# Editing a minibinder against a DUF4440 protein

The target is a DUF4440 domain-containing protein from Moritella.

Target sequence: MNHLDKSEAGLIDSFKLREEIVLHTDFSQSPILLDDFLHPDLFEISPIGTYTSRSEIVAWLLAKSPMQRWCLTHFKVVELATDTMLVCYQANSINDGKVKETGSLRSSIWHFNNQKWRLRFHQATKN

Starting binder: MTREERDELFNLALEILREGGSSGIKPLYEIIIKQGEKHSAEKAKKALEEVLEFVKEIKKEKEQ

Modelled complex:
């Protein structure tokens, strides 16, 4: 969808869906589809504070269990510029149908790049 | 961006750190400041305020 509903609820729905697609979609059969969601300059700060490159993020996404799910709550979206969105949320793993009590605080930057919203930055802080 | 605006943003980042936002806050702050200098200091301030509110809400929930 080329239109972005700029209301607060519309932005939350849109970027929550994008975060869930990246986390939950099994890209192993078509890894090139990640190029629609991941900025070429993507990097992450891991929960232990280390730099993680785009290629390492891709490797992780392709290696994880395709059945793994996360519950995303307390979602916030803030416009930094017309082409740049800050996203914050709490993420908790779902193990055996139960939401794990410990999780992480996450922040992402999404950038509108080559006609698609692409993840440019991610960080997770254990909580 | 004015000196006063920059100082205000820095103080917000320090508050976020004090509330337990430790991993990744520095690179996030640097991205937000760069956007504030390029486009809008007001939007950068709002973004840091929202991050602070977010961290406080989660911290309060976990203390219960």

Every structure and binding effect described here is computed rather than measured.

## Trial 1

The binder's S23 hydrogen-bonds through its backbone to the target's T125, I58 rests against target H74 and L105, and E61 hydrogen-bonds to that same histidine. What do S23D, I58E and E61K together do to affinity?

They sharply reduce predicted affinity, leaving no reliable bound structure. Putting a charge into the hydrophobic contact at 58 is a plausible cause, though the three effects are mixed.

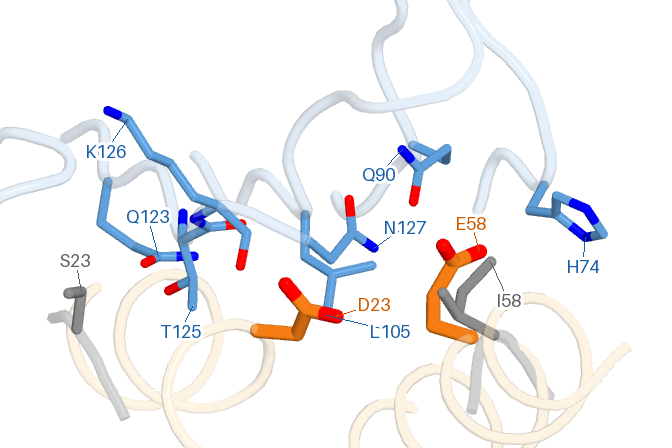
S23D and I58E overlaid on the earlier pose near target H74, L105 and T125, with old side chains gray, new ones orange and target residues blue. Dashes in these pictures mark polar contacts in a single prediction; the description keeps to bonds found in a majority of the models.

## Trial 2

One turn beyond I58, the binder's K62 touches target N127 and hydrogen-bonds to its backbone. Where does a variant with I58L and K62L land relative to the starting design?

Far below it in the predictions, with its placement uncertain. Leucine changes the branching at 58 and removes the charged tip at 62, and either could matter.

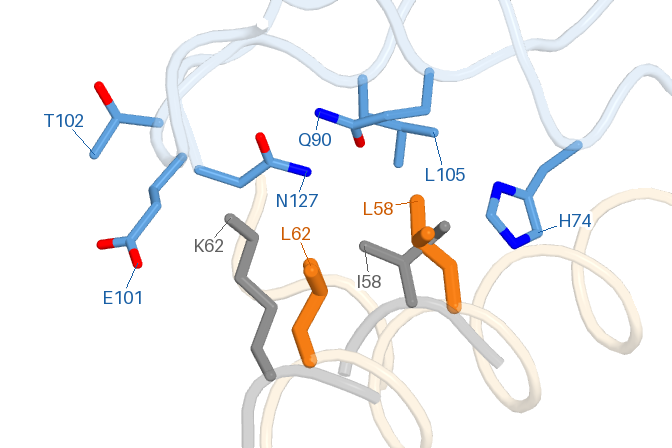
I58L and K62L near target H74, L105 and N127.

## Trial 3

The binder's H39 lies against target A81, G36 has no lasting contact, and S23 bonds to target T125. True or false: combining S23D, G36A and H39N strengthens binding?

False; predicted binding is much weaker, and no clear pose emerges. Aspartate at 23 has now appeared in two setbacks, which makes it suspect, but neither tests it alone.

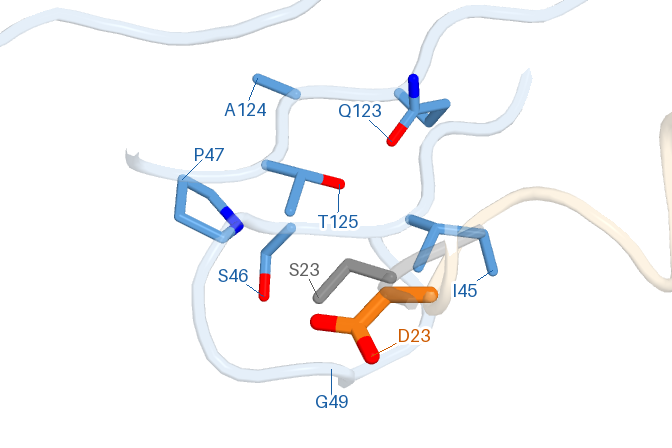
S23D near target I45, Q123 and T125.

## Trial 4

The binder's K43 and E50 form salt bridges with the target's E79 and K76, respectively, while E61 bonds to target H74. What happens to affinity with K43A, E50Q and E61D?

It is predicted to fall, and the bound arrangement is uncertain. Removing two charge pairs while shortening a hydrogen-bonding side chain may give up too much at once.

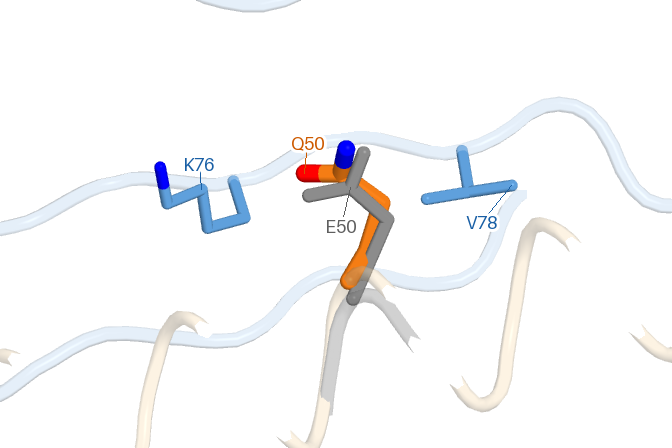
E50Q beside target K76 and V78.

## Trial 5

The binder's V51 only grazes target L86 and C88, and S23 has its backbone bond to target T125. Where do S23T and V51F put the design?

Far above the start in predicted binding, so both edits carry forward. T23 keeps its backbone bond and adds hydrogen bonds to the backbone of target S46 and A124. F51 packs against target C88 and S107, and the binder's K43 and A47 now meet target L80. The ring probably fills space that valine leaves empty, although the gain belongs to the pair.

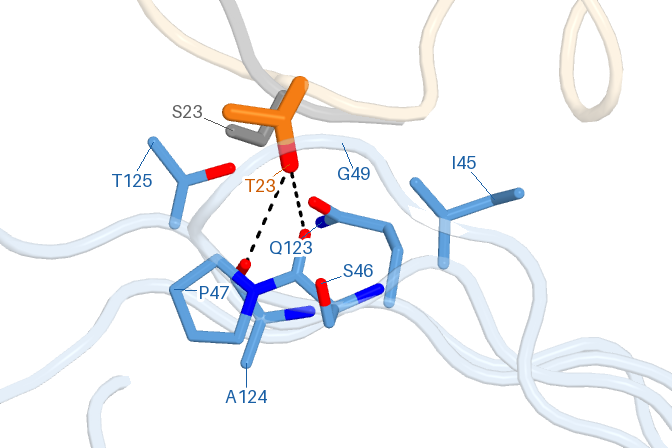
S23T near target S46, A124 and T125.

## Trial 6

The binder's F54 lies across target H74, K76, C88, Y89 and L105. E50 pairs with that same K76, and I25 has no steady partner. Is it true that I25Y, E50V and F54L improve on the best design so far?

No; modelled binding weakens greatly, with no dependable pose. Leucine may be a poor substitute for a broad, flat ring, though the other edits could contribute.

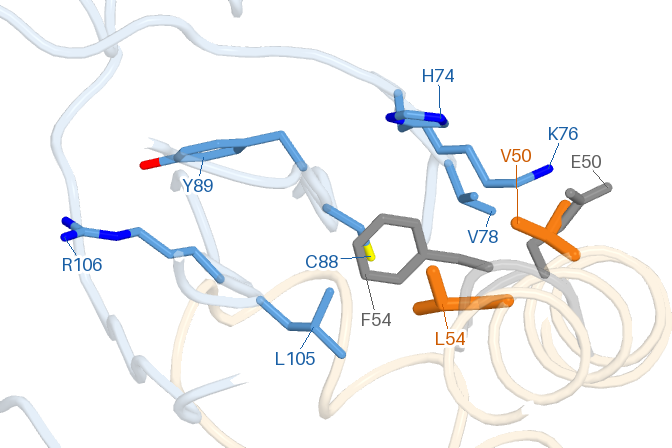
F54L and E50V overlaid on the earlier pose near target K76, V78 and Y89.

## Trial 7

The binder's L28 contacts target I109 and F121, K46 brushes target V78, and F54 covers its wide patch. What do L28A, K46E and F54I do to affinity?

They lower it steeply in the model, which cannot place the binder with confidence. Shrinking hydrophobic side chains on both contacting helices likely costs packing.

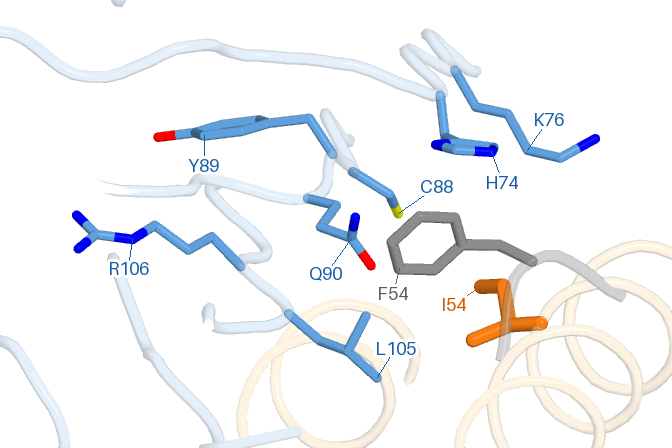
F54I overlaid on the earlier pose near target C88, Y89 and L105.

## Trial 8

The binder's E50 pairs with target K76, E57 skims target H74 and K76, and K62 bonds to target N127. How does a variant with E50A, E57G and K62L compare with the best design so far?

It is predicted to be far worse, with no settled pose. Polar groups disappear along the third helix, and glycine may also loosen the helix itself.

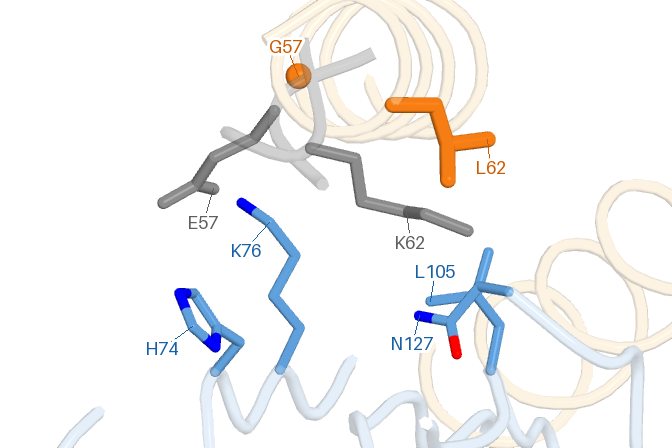
K62L and E57G overlaid on the earlier pose near target H74, K76 and N127.

## Trial 9

The binder's P27 sits on target F43, I45 and F121. E50 still meets target K76 and V78, while I16 makes no regular contact. True or false: I16V, P27I and E50V strengthen binding?

True, predicted binding improves, and all three are kept. I27 touches the same hydrophobic cluster, V50 packs against target K76 and V78, and V16 remains uninvolved. The binder's S22 switches its hydrogen bond from target Q123 to T125, while T23 trades its bonds to target S46 and A124 for packing against I45.

Isoleucine may fill the cluster better than proline, but no edit is isolated. The salt bridge from position 50 is evidently dispensable here.

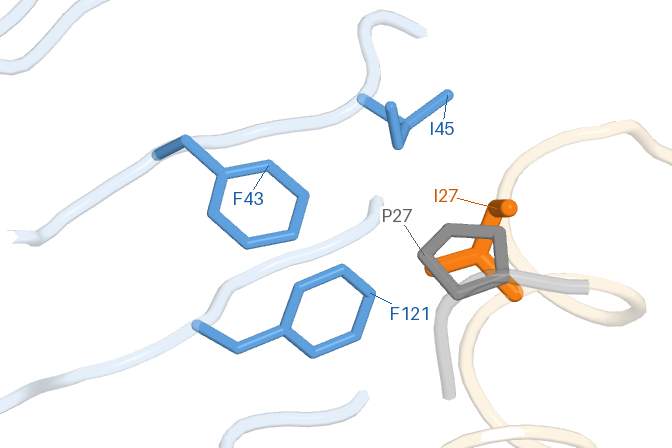
P27I beside target F43, I45 and F121.

## Trial 10

The binder's T23 now touches target I45 and G49, I25 touches target T125, and F54 holds its patch. Where does the design land with T23S, I25Y and F54L?

Far below the best design so far in predicted binding. The binder shifts: S23 bonds to target Q123, Y25 has no stable contact, S22 loses target T125, and I27 loses target F43. L54 reaches the same residues as phenylalanine, suggesting that keeping the same neighbours does not guarantee an equally good fit.

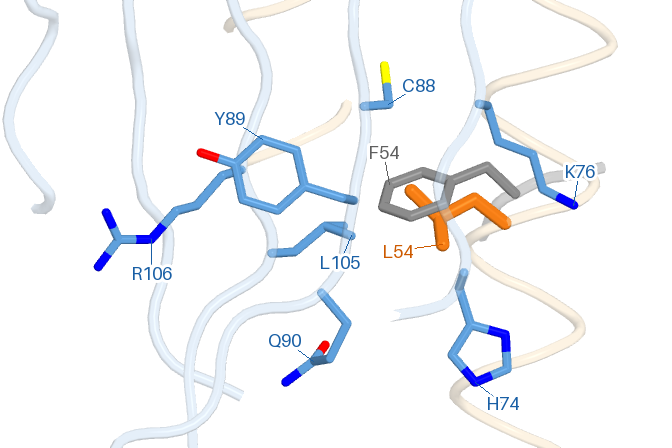
F54L among target H74, K76, C88, Y89 and L105.

## Trial 11

The binder's L28 meets target L86, S107, I109 and F121. F51 presses on target C88 and L105, and V55 just reaches the latter. Do L28A, F51A and V55I strengthen binding?

No; computed binding drops heavily, and the pose is unresolved. Two alanines probably leave gaps that a slightly larger residue at 55 cannot fill.

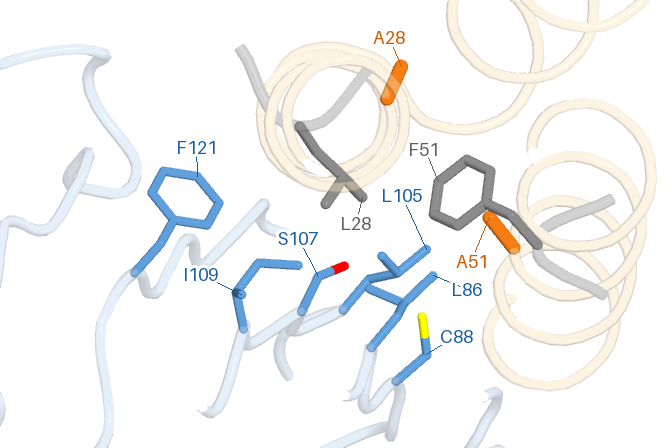
L28A and F51A overlaid on the earlier pose near target C88, S107 and I109.

## Trial 12

The binder's K62 still bonds to the backbone of target N127. Forgive a basic question, but what does K62R do to affinity?

It leaves predicted affinity about the same, so lysine stays. Arginine touches target N127 without the hydrogen bond, which suggests that this bond contributes little.

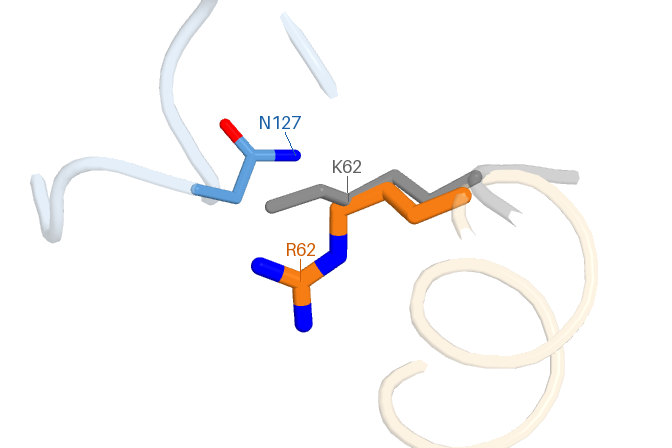
K62R beside target N127.

## Trial 13

By now the binder's E57 hydrogen-bonds to target H74 and forms a salt bridge with target K76. Where does E57R stand against the best design so far?

Far below it in the predictions, with no trustworthy pose. Arginine likely replaces attraction to that lysine with repulsion, which may matter especially now that position 50 is uncharged.

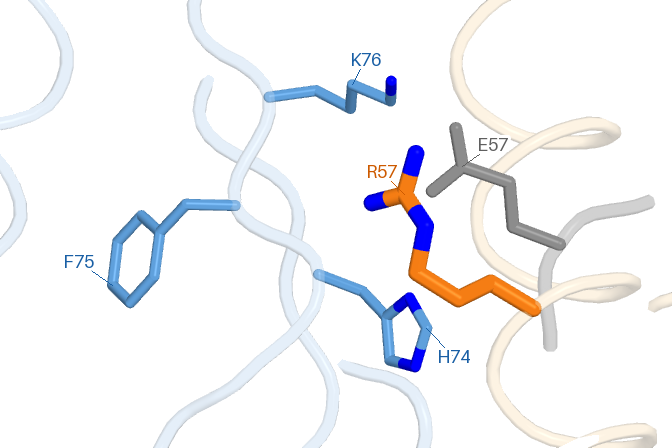
E57R overlaid on the earlier pose near target H74 and K76.

## Trial 14

The binder's G24 lightly touches target I45, F121 and Q123, L28 sits over target S107 and its hydrophobic neighbours, and K62 meets target N127. True or false: G24P, L28H and K62Y tighten binding?

False; it is predicted to be far weaker. In a shifted pose, P24 has no steady contact, H28 merely brushes target I45 and F121, and Y62 bonds to target Q90. The binder's S22 also loses target T125. Proline or histidine may keep the second helix from seating closely.

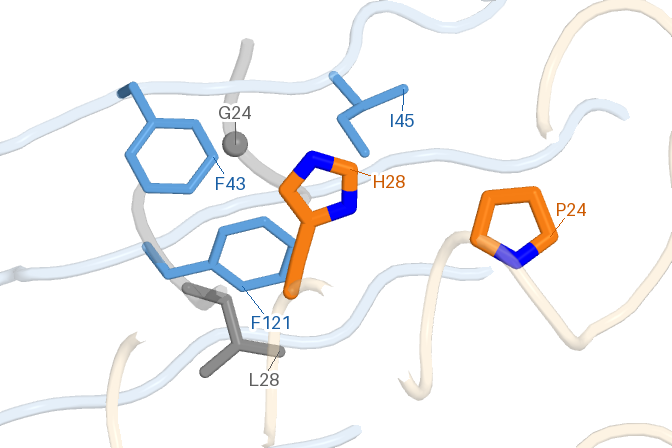
L28H and G24P near target F43, I45 and F121, with the old binder overlaid on the new pose.

## Trial 15

The binder's I58 nestles against target H74, Q90 and N127. What does I58E alone do to affinity?

It greatly reduces modelled affinity and leaves the placement unclear. Despite its polar neighbours, this position seems to need a well-fitting nonpolar side chain. This edit could also account for the result of trial 1.

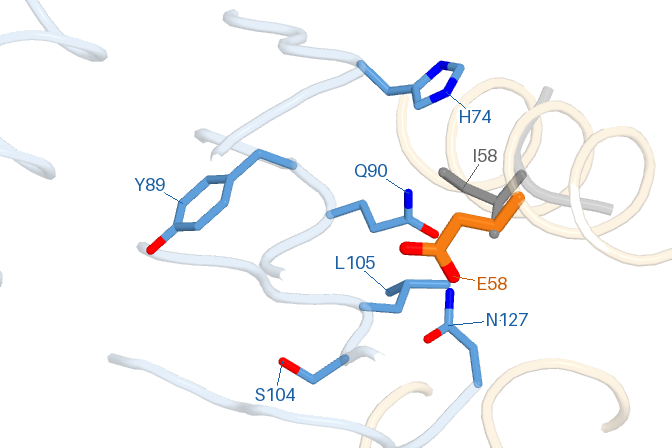
I58E overlaid on the earlier pose near target H74, Q90 and N127.

## Trial 16

The binder's L28 still contacts target L86, S107, I109 and F121. Where does L28T land relative to the best design so far?

Above it in predicted binding, and the edit is kept. T28 touches and hydrogen-bonds to target S107. The binder's V55 and I58 gain packing against target L105, while K62 loses its bond to target N127. Threonine probably supplies a partner for a serine hydroxyl in otherwise greasy surroundings, something neither leucine nor alanine can do with its side chain.

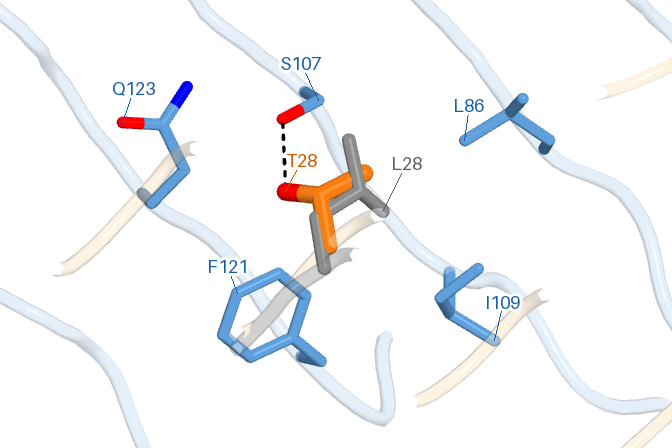
L28T near target L86, S107, I109 and F121.

## Trial 17

The binder's I31 rests on target I109 and F121, and Q35 on target L80. Is it true that I31Y and Q35Y strengthen binding?

No; predicted binding is much weaker, with no convincing pose. Two bulky rings may crowd the helix away from the target.

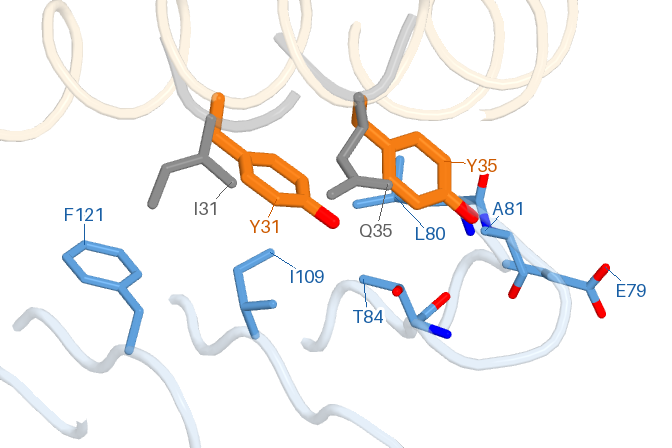
I31Y and Q35Y overlaid on the earlier pose near target L80, I109 and F121.

## What the target wants from a binder

The best design overall comes from trial 16. It carries I16V, S23T, P27I, L28T, E50V and V51F, has a confidently modelled interface, and is predicted to bind far better than the start.

Final binder: MTREERDELFNLALEVLREGGSTGIKITYEIIIKQGEKHSAEKAKKALEVFLEFVKEIKKEKEQ

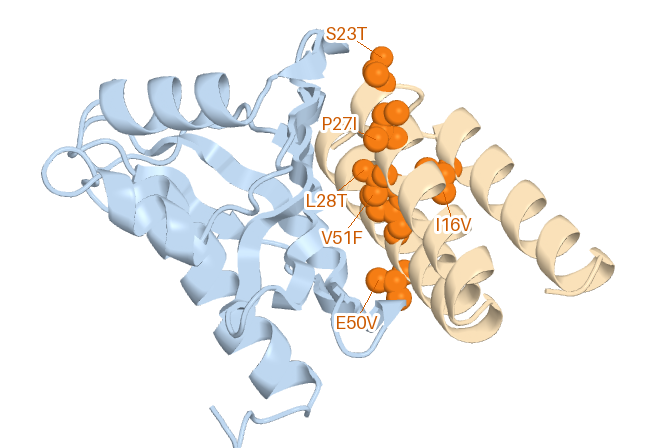
The final complex, with the target pale blue, the binder pale orange and side chains that differ from the start as orange spheres.

The predictions favor two helices laying mostly hydrophobic side chains across the target's strands. On the binder's second helix, I27 and I31 cover target F43, I45, I109 and F121. On the third, aromatic F51 and F54 and branched V50 and I58 cover the region around target V78, C88 and L105.

They also favor a few well-placed polar groups: threonine at 28 for target S107, an acid at 57 for target K76, and serine at 22 for target T125. Threonine appears to suit binder position 23, and either lysine or arginine serves at 62.

Single edits argue against a positive charge at 57 or a negative one at 58. With less certainty, because the edits come in groups, the predictions also disfavor aspartate at 23, smaller side chains at 51 and 54, and bulky rings at 25, 28, 31 and 35.